Designing a minibinder against a Myb/SANT-like domain

An arginine projects from a helix of the target, a Myb/SANT-like DNA-binding domain-containing protein from Rhizophagus irregularis. Nearby lie exposed hydrophobic side chains and a loop rich in asparagine and aspartate. All structures and binding changes described here were computational predictions, not observations.

Target sequence: MAALVPFVPPPPPPFQWTINAARQLIAERRNLHQQFERIANRHHVNAWTIIANRVFAATGFAATSRQCSTKWNTLKRGYENLSRIINNNDDDILIISPNSFNRACFANMNDEFWLQTGNYY

Starting binder: MSNKKLSKEDQEAMKEILKALKELFKELVKMIKNKMSPEESDDFWDKLIDLKKQFRELKKSMKNVNPEDKEEFEKQQEMLKILMNTFLLSIAKQ

Co-folded model of the target and the binder:
Amino acid sequence: MAALVPFVPPPPPPFQWTINAARQLIAERRNLHQQFERIANRHHVNAWTIIANRVFAATGFAATSRQCSTKWNTLKRGYENLSRIINNNDDDILIISPNSFNRACFANMNDEFWLQTGNYY
Amino acid sequence: MSNKKLSKEDQEAMKEILKALKELFKELVKMIKNKMSPEESDDFWDKLIDLKKQFRELKKSMKNVNPEDKEEFEKQQEMLKILMNTFLLSIAKQ
């Protein structure tokens, strides 16, 4: 006999980074920055796979290479916005209070390593 | 060309901002010495953002102002910048 009301399972919880895992992601991306500068963009997935494995090894937080690269871009955007609020002398910038997650990661990104151009050779 | 004094209203606003900055530095020292709650952290940051917004409004009055008043305004902006950076460093070490 078929069920009178179909069971609809609840949606899974959203994938959510912890601050500890995000800080580890930042550290591992820093460690591989020279590799990102040397390789073609289409091969960056290999570097992100290494980062994902290292984040898992250090924290137990399981994220795919794509989840790591997506989170990294979000962290960069949050850092740049917060840095602009702190350091900006421009009158025209809208001040939006950054969320607590971006504040917790700010000092981990303050060396701005991803903006530095390295001469590998 | 510019040599205007700030209005009395703007002078009072800068005095109140300086008082608030000094109080926030004292509060931050206490918060560094003690573990701060997430609520305390959010409230402190909101106060810093409020001061940033007040400086944005005051900056409109700094055009054509005498160098002494402009220098004080810039000094207070630097105090807020130091306060924000020190706070952000402190929560990263938690």
């Amino acid at each position: 006999m078929a069920a009178l009301v179909p069971f609809v399972p609840p949606p899974p919880p959203p994938f959510q980074w912890t601050i500890n895992a995000a800080r580890q992601l930042i550290a591992e991306r820093r460690n591989l920055h020279q590799q990102f500068e040397r390789i073609a963009n289409r091969h960056h997935v290999n570097a992100w796979t290494i980062i994902a494995n290292r984040v898992f090894a250090a924290t137990g937080f399981a994220a795919t290479s794509r989840q790591c690269s997506t989170k990294w871009n979000t962290l960069k955007r949050g850092y740049e916005n917060l840095s602009r609020i702190i350091n900006n002398n421009d009158d025209d910038i809208l001040i939006i209070s950054p969320n607590s997650f971006n504040r917790a990661c700010f000092a981990n990104m303050n060396d701005e390593f991803w903006l530095q151009t390295g001469n590998y050779y | 060309m510019s040599n205007k004094k700030l209005s009395k209203e703007d002078q009072e606003a800068m005095k109140e901002i300086l008082k608030a900055l000094k109080e926030l530095f004292k509060e931050l020292v206490k918060m560094i010495k003690n573990k701060m709650s997430p609520e305390e952290s959010d409230d402190f940051w909101d106060k810093l953002i409020d001061l940033k917004k007040q400086f944005r409004e005051l900056k409109k009055s700094m055009k054509n102002v005498n160098p002494e008043d402009k220098e004080e305004f810039e000094k207070q902006q630097e105090m807020l910048k130091i306060l924000m950076n020190t706070f952000l460093l402190s929560i990263a070490k938690q």

That arginine, Arg103, formed a salt bridge with binder Asp42, while binder Trp45 packed against it and target Leu82 and hydrogen-bonded to target Ser97. Each step swapped binder residues in the reference, the best design so far.

The first step changed aspartate 46 to lysine, lysine 59 to leucine and leucine 88 to isoleucine. Asp46 had grazed target Ser97, Lys59 had bonded to the backbone of target Asn89, and Leu88 had packed against target Leu82, Ile86, Arg103 and Phe106. The variant was far inferior by the score. Lys46 and Leu59 made no lasting contact, and Ile88 kept only Phe106. Isoleucine's earlier branching may have fitted this patch poorly, though no swap was isolated.

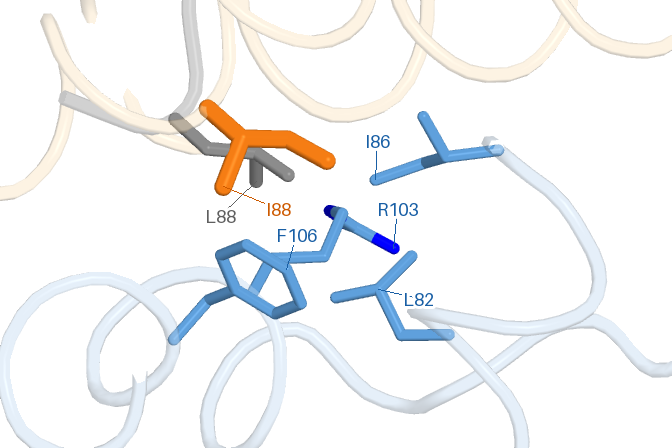
Leucine 88 to isoleucine near target Leu82, Ile86, Arg103 and Phe106, with the old side chain gray, the new one orange and the target blue. In every panel, a dashed line is a polar contact in that particular model; the text counts only contacts that most of the models share.

Next came isoleucine 91 to leucine, where the binder's third helix rested on target Arg103 and Ala104. This design was more likely to bind, by the model, and became the reference. Leu91 kept the same partners, while binder Leu89 gained target Ala107 and binder Leu88 lost target Leu82. Leucine's shape perhaps seated the helix better.

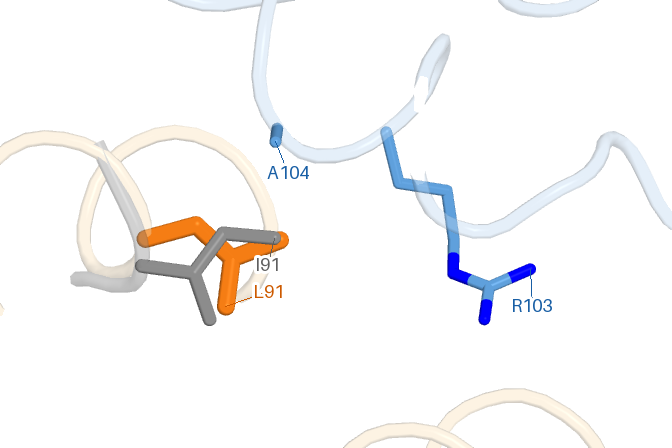
Isoleucine 91 to leucine beside target Arg103 and Ala104.

The third step swapped lysine 52 to glutamate. Lys52 had hydrogen-bonded to target Asn89 and the backbone of Ile85, Ile86 and Asn88, and lain against Ile95. By the score, the result was greatly inferior. Glu52 retained only the Ile95 packing. Lysine can donate hydrogen bonds to carbonyl oxygens at a helix end, whereas a carboxylate cannot, which probably explained the loss.

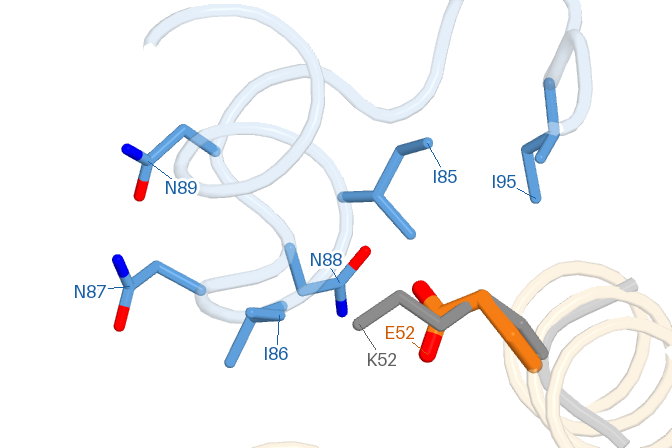
Lysine 52 to glutamate among target Ile85, Ile86, Asn87, Asn88, Asn89 and Ile95.

Lysine 59 to glutamine altered a residue then forming a salt bridge with target Asp90. The score hardly moved, and the reference stayed. Gln59 only brushed target Asn89 and Asp90, suggesting that the bridge was dispensable.

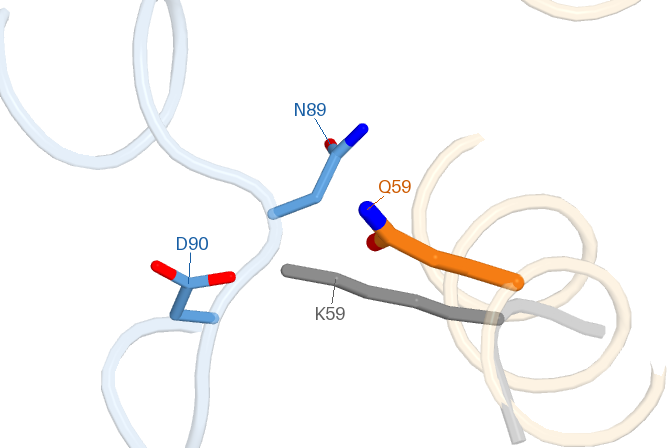
Lysine 59 to glutamine near target Asn89 and Asp90.

The fifth step combined serine 37 to threonine, arginine 56 to leucine and alanine 92 to glycine. Ser37 had no regular partner, Arg56 had bonded to the backbone of target Asp91 and Ile93 and packed on Ile95, and Ala92 had skimmed target Arg23 and Ala107. The combination was superior by the score, and all three swaps entered the reference. Thr37 and Gly92 behaved like their predecessors, while Leu56 kept only Ile95, a natural hydrophobic partner. Elsewhere, binder Met84, Asn85 and Leu89 gained target Ile85, Ile86 and Phe106, respectively. That added packing may have outweighed the lost hydrogen bonds, but no single swap could be credited.

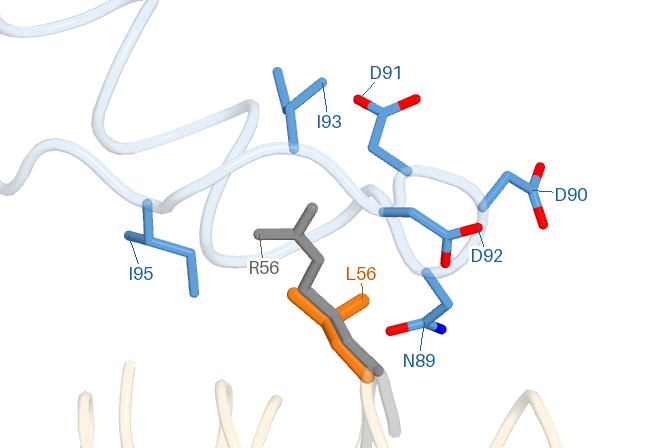
Arginine 56 to leucine beside target Asn89 through Ile93 and Ile95.

Leucine 18 to lysine, asparagine 66 to isoleucine and asparagine 85 to lysine followed. Of the old residues, only Asn85 had a steady contact, with target Ile86. The design was about as likely to bind, by the model, and was set aside. Lys18 and Ile66 stayed clear of the target, and Lys85 only grazed its Phe106 and Asn110, so the asparagine's packing seemed expendable.

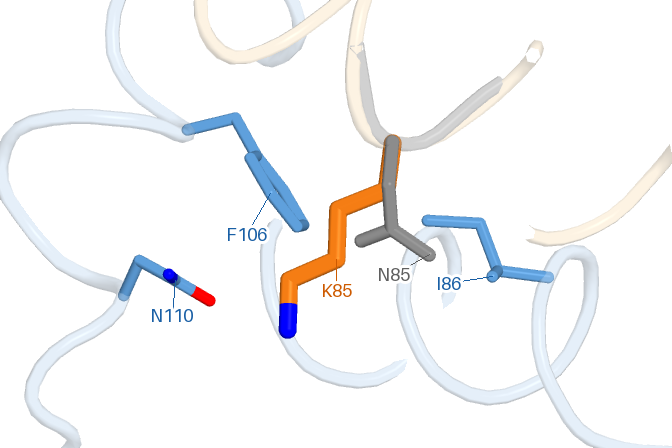
Asparagine 85 to lysine near target Ile86, Phe106 and Asn110.

The seventh step made glutamate 57 to lysine, lysine 59 to arginine and again asparagine 85 to lysine. Glu57 had no steady partner, Lys59 had met target Asn89 and the Asp90 backbone, and Asn85 had rested on target Ile86. The score showed no real change, so the reference held. Arg59 bonded to the backbone of target Asn89 and formed a salt bridge with Asp91, while the new lysines contributed little contact. Charge pairing on an exposed loop may earn little because water competes for it.

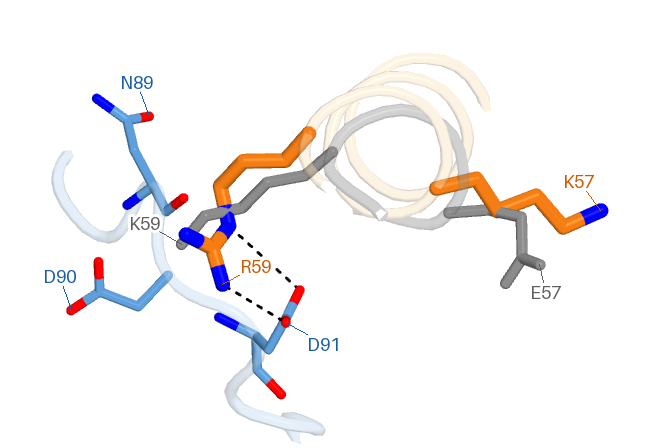
Lysine 59 to arginine and glutamate 57 to lysine, with target Asn89, Asp90 and Asp91.

Then came lysine 52 to aspartate, glutamine 77 to phenylalanine and methionine 84 to leucine. Lys52 had bonded around the target's helix end, Gln77 had touched target Asn89, and Met84 had covered target Ile85 and Ile86. By the model, this variant was much less likely to bind. It could not be placed reliably on the target. The acid at 52 was the natural suspect, given the glutamate result, although the other swaps may have contributed.

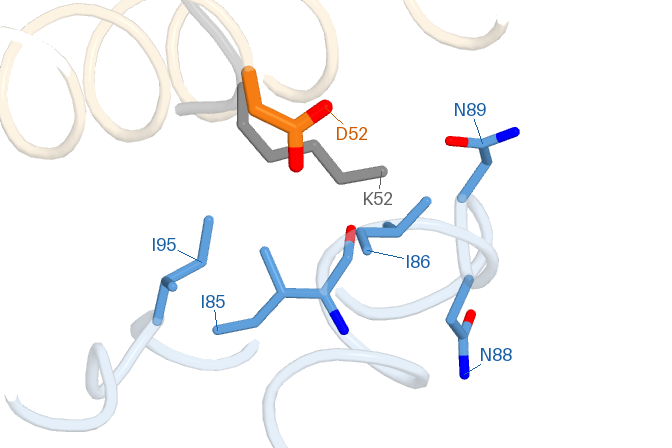
Lysine 52 to aspartate, overlaid on the earlier pose, with target Ile85, Ile86, Asn88, Asn89 and Ile95.

The ninth step swapped lysine 59 to histidine, at the contact with target Asn89 and the Asp90 backbone. The score rated it far inferior, and no dependable binding pose emerged. Since glutamine had been tolerated, lost charge was an insufficient explanation. A rigid ring may suit this spot less than a flexible chain, but contacts could not confirm that.

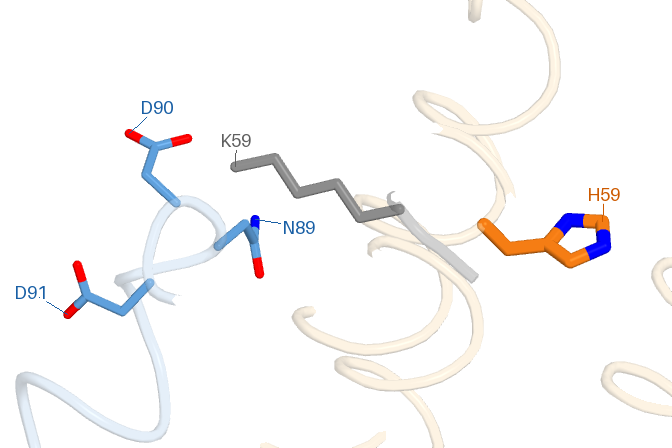
Lysine 59 to histidine, overlaid on the earlier pose, near target Asn89, Asp90 and Asp91.

Serine 41 to asparagine changed a residue with no lasting target contact. The variant was level by the score and was not kept. Asn41 hydrogen-bonded to target Arg103, perhaps redundantly, since binder Asp42 already engaged it.

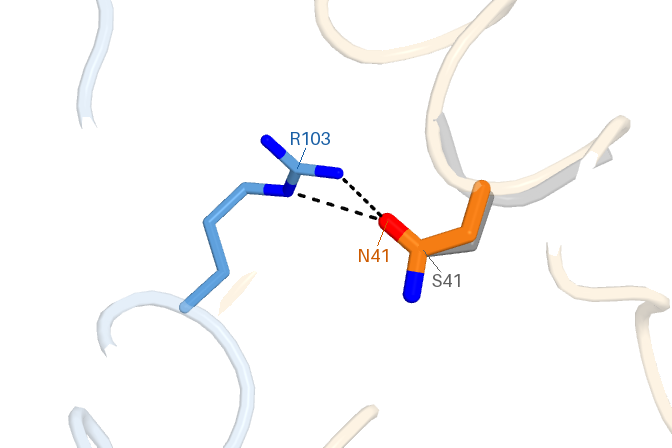
Serine 41 to asparagine beside target Arg103.

Glutamate 71 to alanine likewise replaced a residue without a steady partner. Binding was neither more nor less likely, by the model, and the reference remained. Ala71 also lay away from the target, presumably too far to matter.

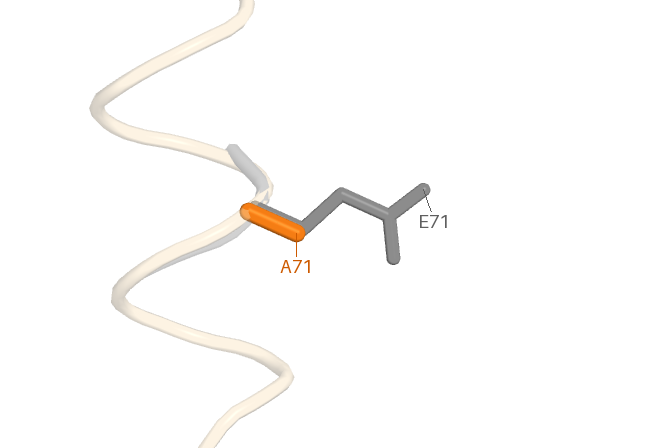
Glutamate 71 to alanine, with no target residue near enough to draw.

The twelfth step brought methionine 84 to glutamine, asparagine 85 to arginine and leucine 89 to alanine. Met84 had packed on target Ile85 and Ile86, Asn85 on Ile86, and Leu89 on target Phe106, Ala107 and Asn110. The design became far less likely to bind, by the model, and its placement was uncertain. Making one hydrophobic residue polar while shortening another probably stripped away too much nonpolar contact.

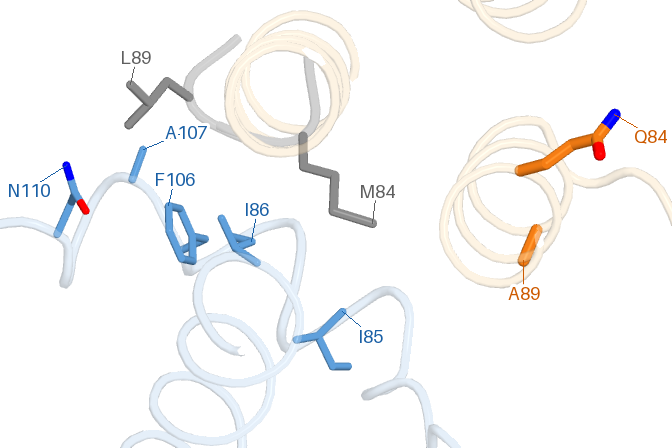
Leucine 89 to alanine and methionine 84 to glutamine, overlaid on the earlier pose, with target Ile85, Ile86, Phe106, Ala107 and Asn110.

Glutamine 77 to asparagine, leucine 89 to histidine and leucine 91 to isoleucine came next. Gln77 had reached target Asn89, Leu89 had covered the target's Phe106 patch, and Leu91 had packed on target Arg103 and Ala104, its backbone bonding to Arg23. This set was inferior by the score. Asn77 lost contact, His89 merely brushed target Ala107, and Ile91 kept the same partners. Thinner packing at 89 and the reversal of an earlier gain at 91 could both have counted.

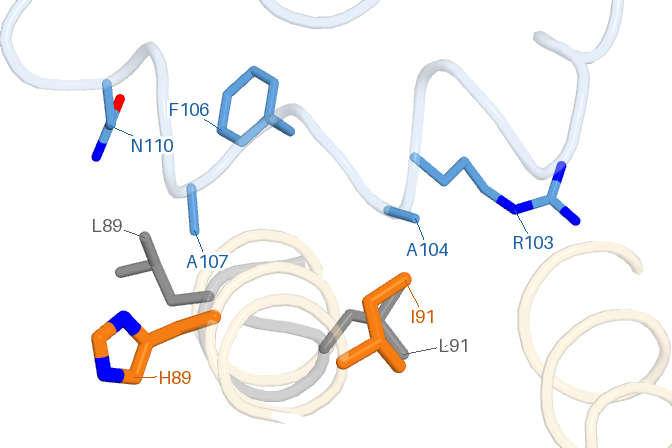
Leucine 91 to isoleucine and leucine 89 to histidine, with target Arg103, Ala104, Phe106, Ala107 and Asn110.

The fourteenth step tried leucine 56 to tyrosine, leucine 89 to valine and leucine 91 to phenylalanine. These leucines had rested on the target's Ile95, its Phe106 patch, and its Arg103 and Ala104, respectively. The outcome was much inferior by the score. Tyr56 moved to target Asp91 and Asp92, Val89 scarcely reached its patch, and Phe91 kept its packing but lost the backbone bond to target Arg23. All remained largely hydrophobic, so size and shape seemed to matter too.

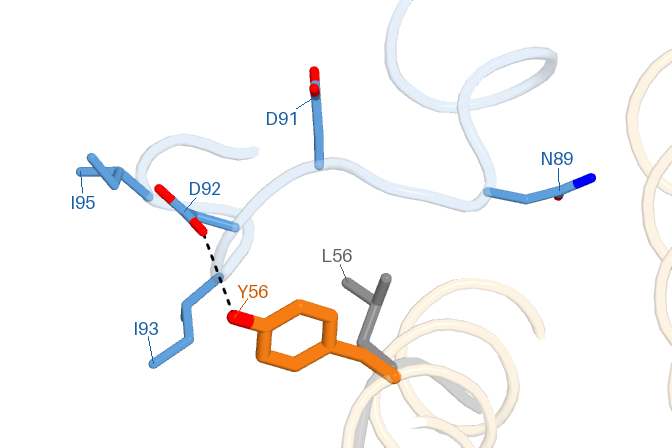
Leucine 56 to tyrosine near target Asn89, Asp91, Asp92, Ile93 and Ile95.

Aspartate 42 to leucine, lysine 81 to alanine and leucine 89 to asparagine were then combined. Asp42 had paired with target Arg103, Lys81 had bonded to target Asn87, and Leu89 had packed on the Phe106 patch. By the model, binding was far less likely. Leu42 and Ala81 barely met the target, and binder Asn89 hydrogen-bonded to target Asn110. That bond apparently could not repay the lost salt bridge, hydrogen bond and packing.

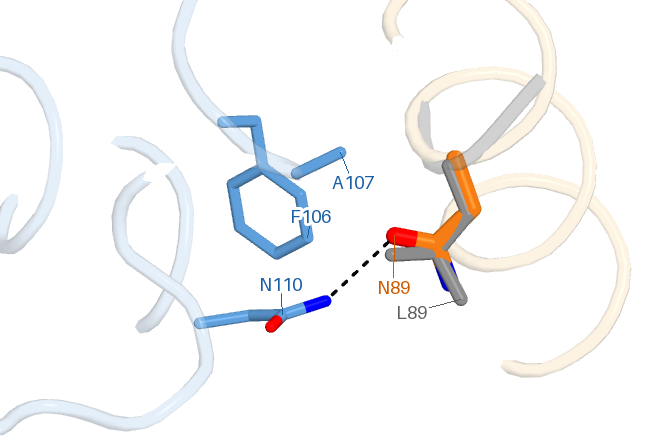
Leucine 89 to asparagine beside target Phe106, Ala107 and Asn110.

The sixteenth step joined lysine 52 to glutamate, leucine 56 to isoleucine and leucine 89 to lysine. Lys52 had bonded around the target's helix end and shared its Ile95 with Leu56, while Leu89 had lain on the Phe106 patch. The score placed the variant far below the reference, and no trustworthy pose was found. Glu52 alone had already been costly, so the other swaps could not be judged separately.

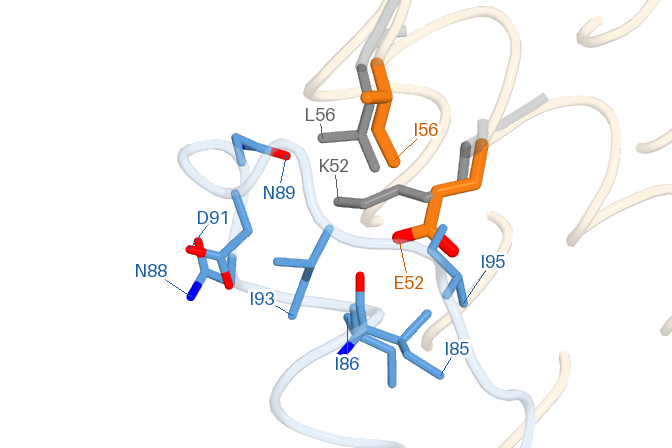
Lysine 52 to glutamate and leucine 56 to isoleucine, overlaid on the earlier pose, with target Ile85, Ile86, Asn88, Asn89, Asp91, Ile93 and Ile95.

The best design overall came from the fifth step and carried Thr37, Leu56, Leu91 and Gly92. It was superior to the start by the score, with a confidently predicted interface.

Final binder: MSNKKLSKEDQEAMKEILKALKELFKELVKMIKNKMTPEESDDFWDKLIDLKKQFLELKKSMKNVNPEDKEEFEKQQEMLKILMNTFLLSLGKQ

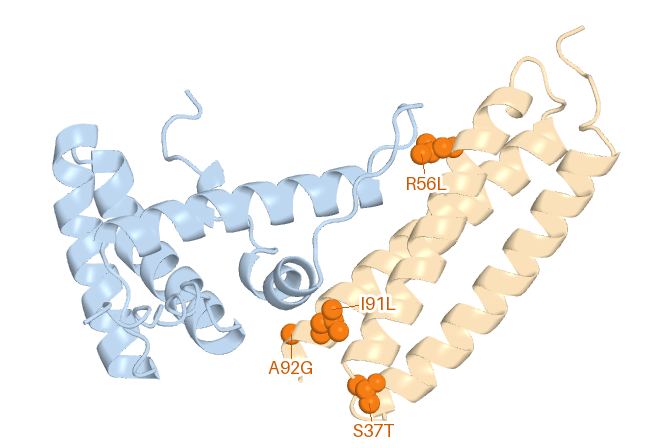
The final complex, with the target pale blue, the binder pale orange and side chains differing from the start as orange spheres.

For this target, the predictions favored lysine at binder position 52, donating hydrogen bonds around target Ile85 to Asn89, and leucine over isoleucine at 91, against target Arg103 and Ala104. Less directly, through combined swaps, they favored hydrophobic cover from binder Leu56 on target Ile95, Met84 on Ile85 and Ile86, and Leu88 and Leu89 around Phe106, along with binder Asp42 facing target Arg103 and Lys81 facing Asn87. Binder Trp45 stayed in the interface but was never varied, and position 59 accepted lysine, arginine or glutamine. The predictions argued against acids at 52, histidine at 59 and, more tentatively, small or polar residues at 89, and gave no reward for extra polar contacts at the rim.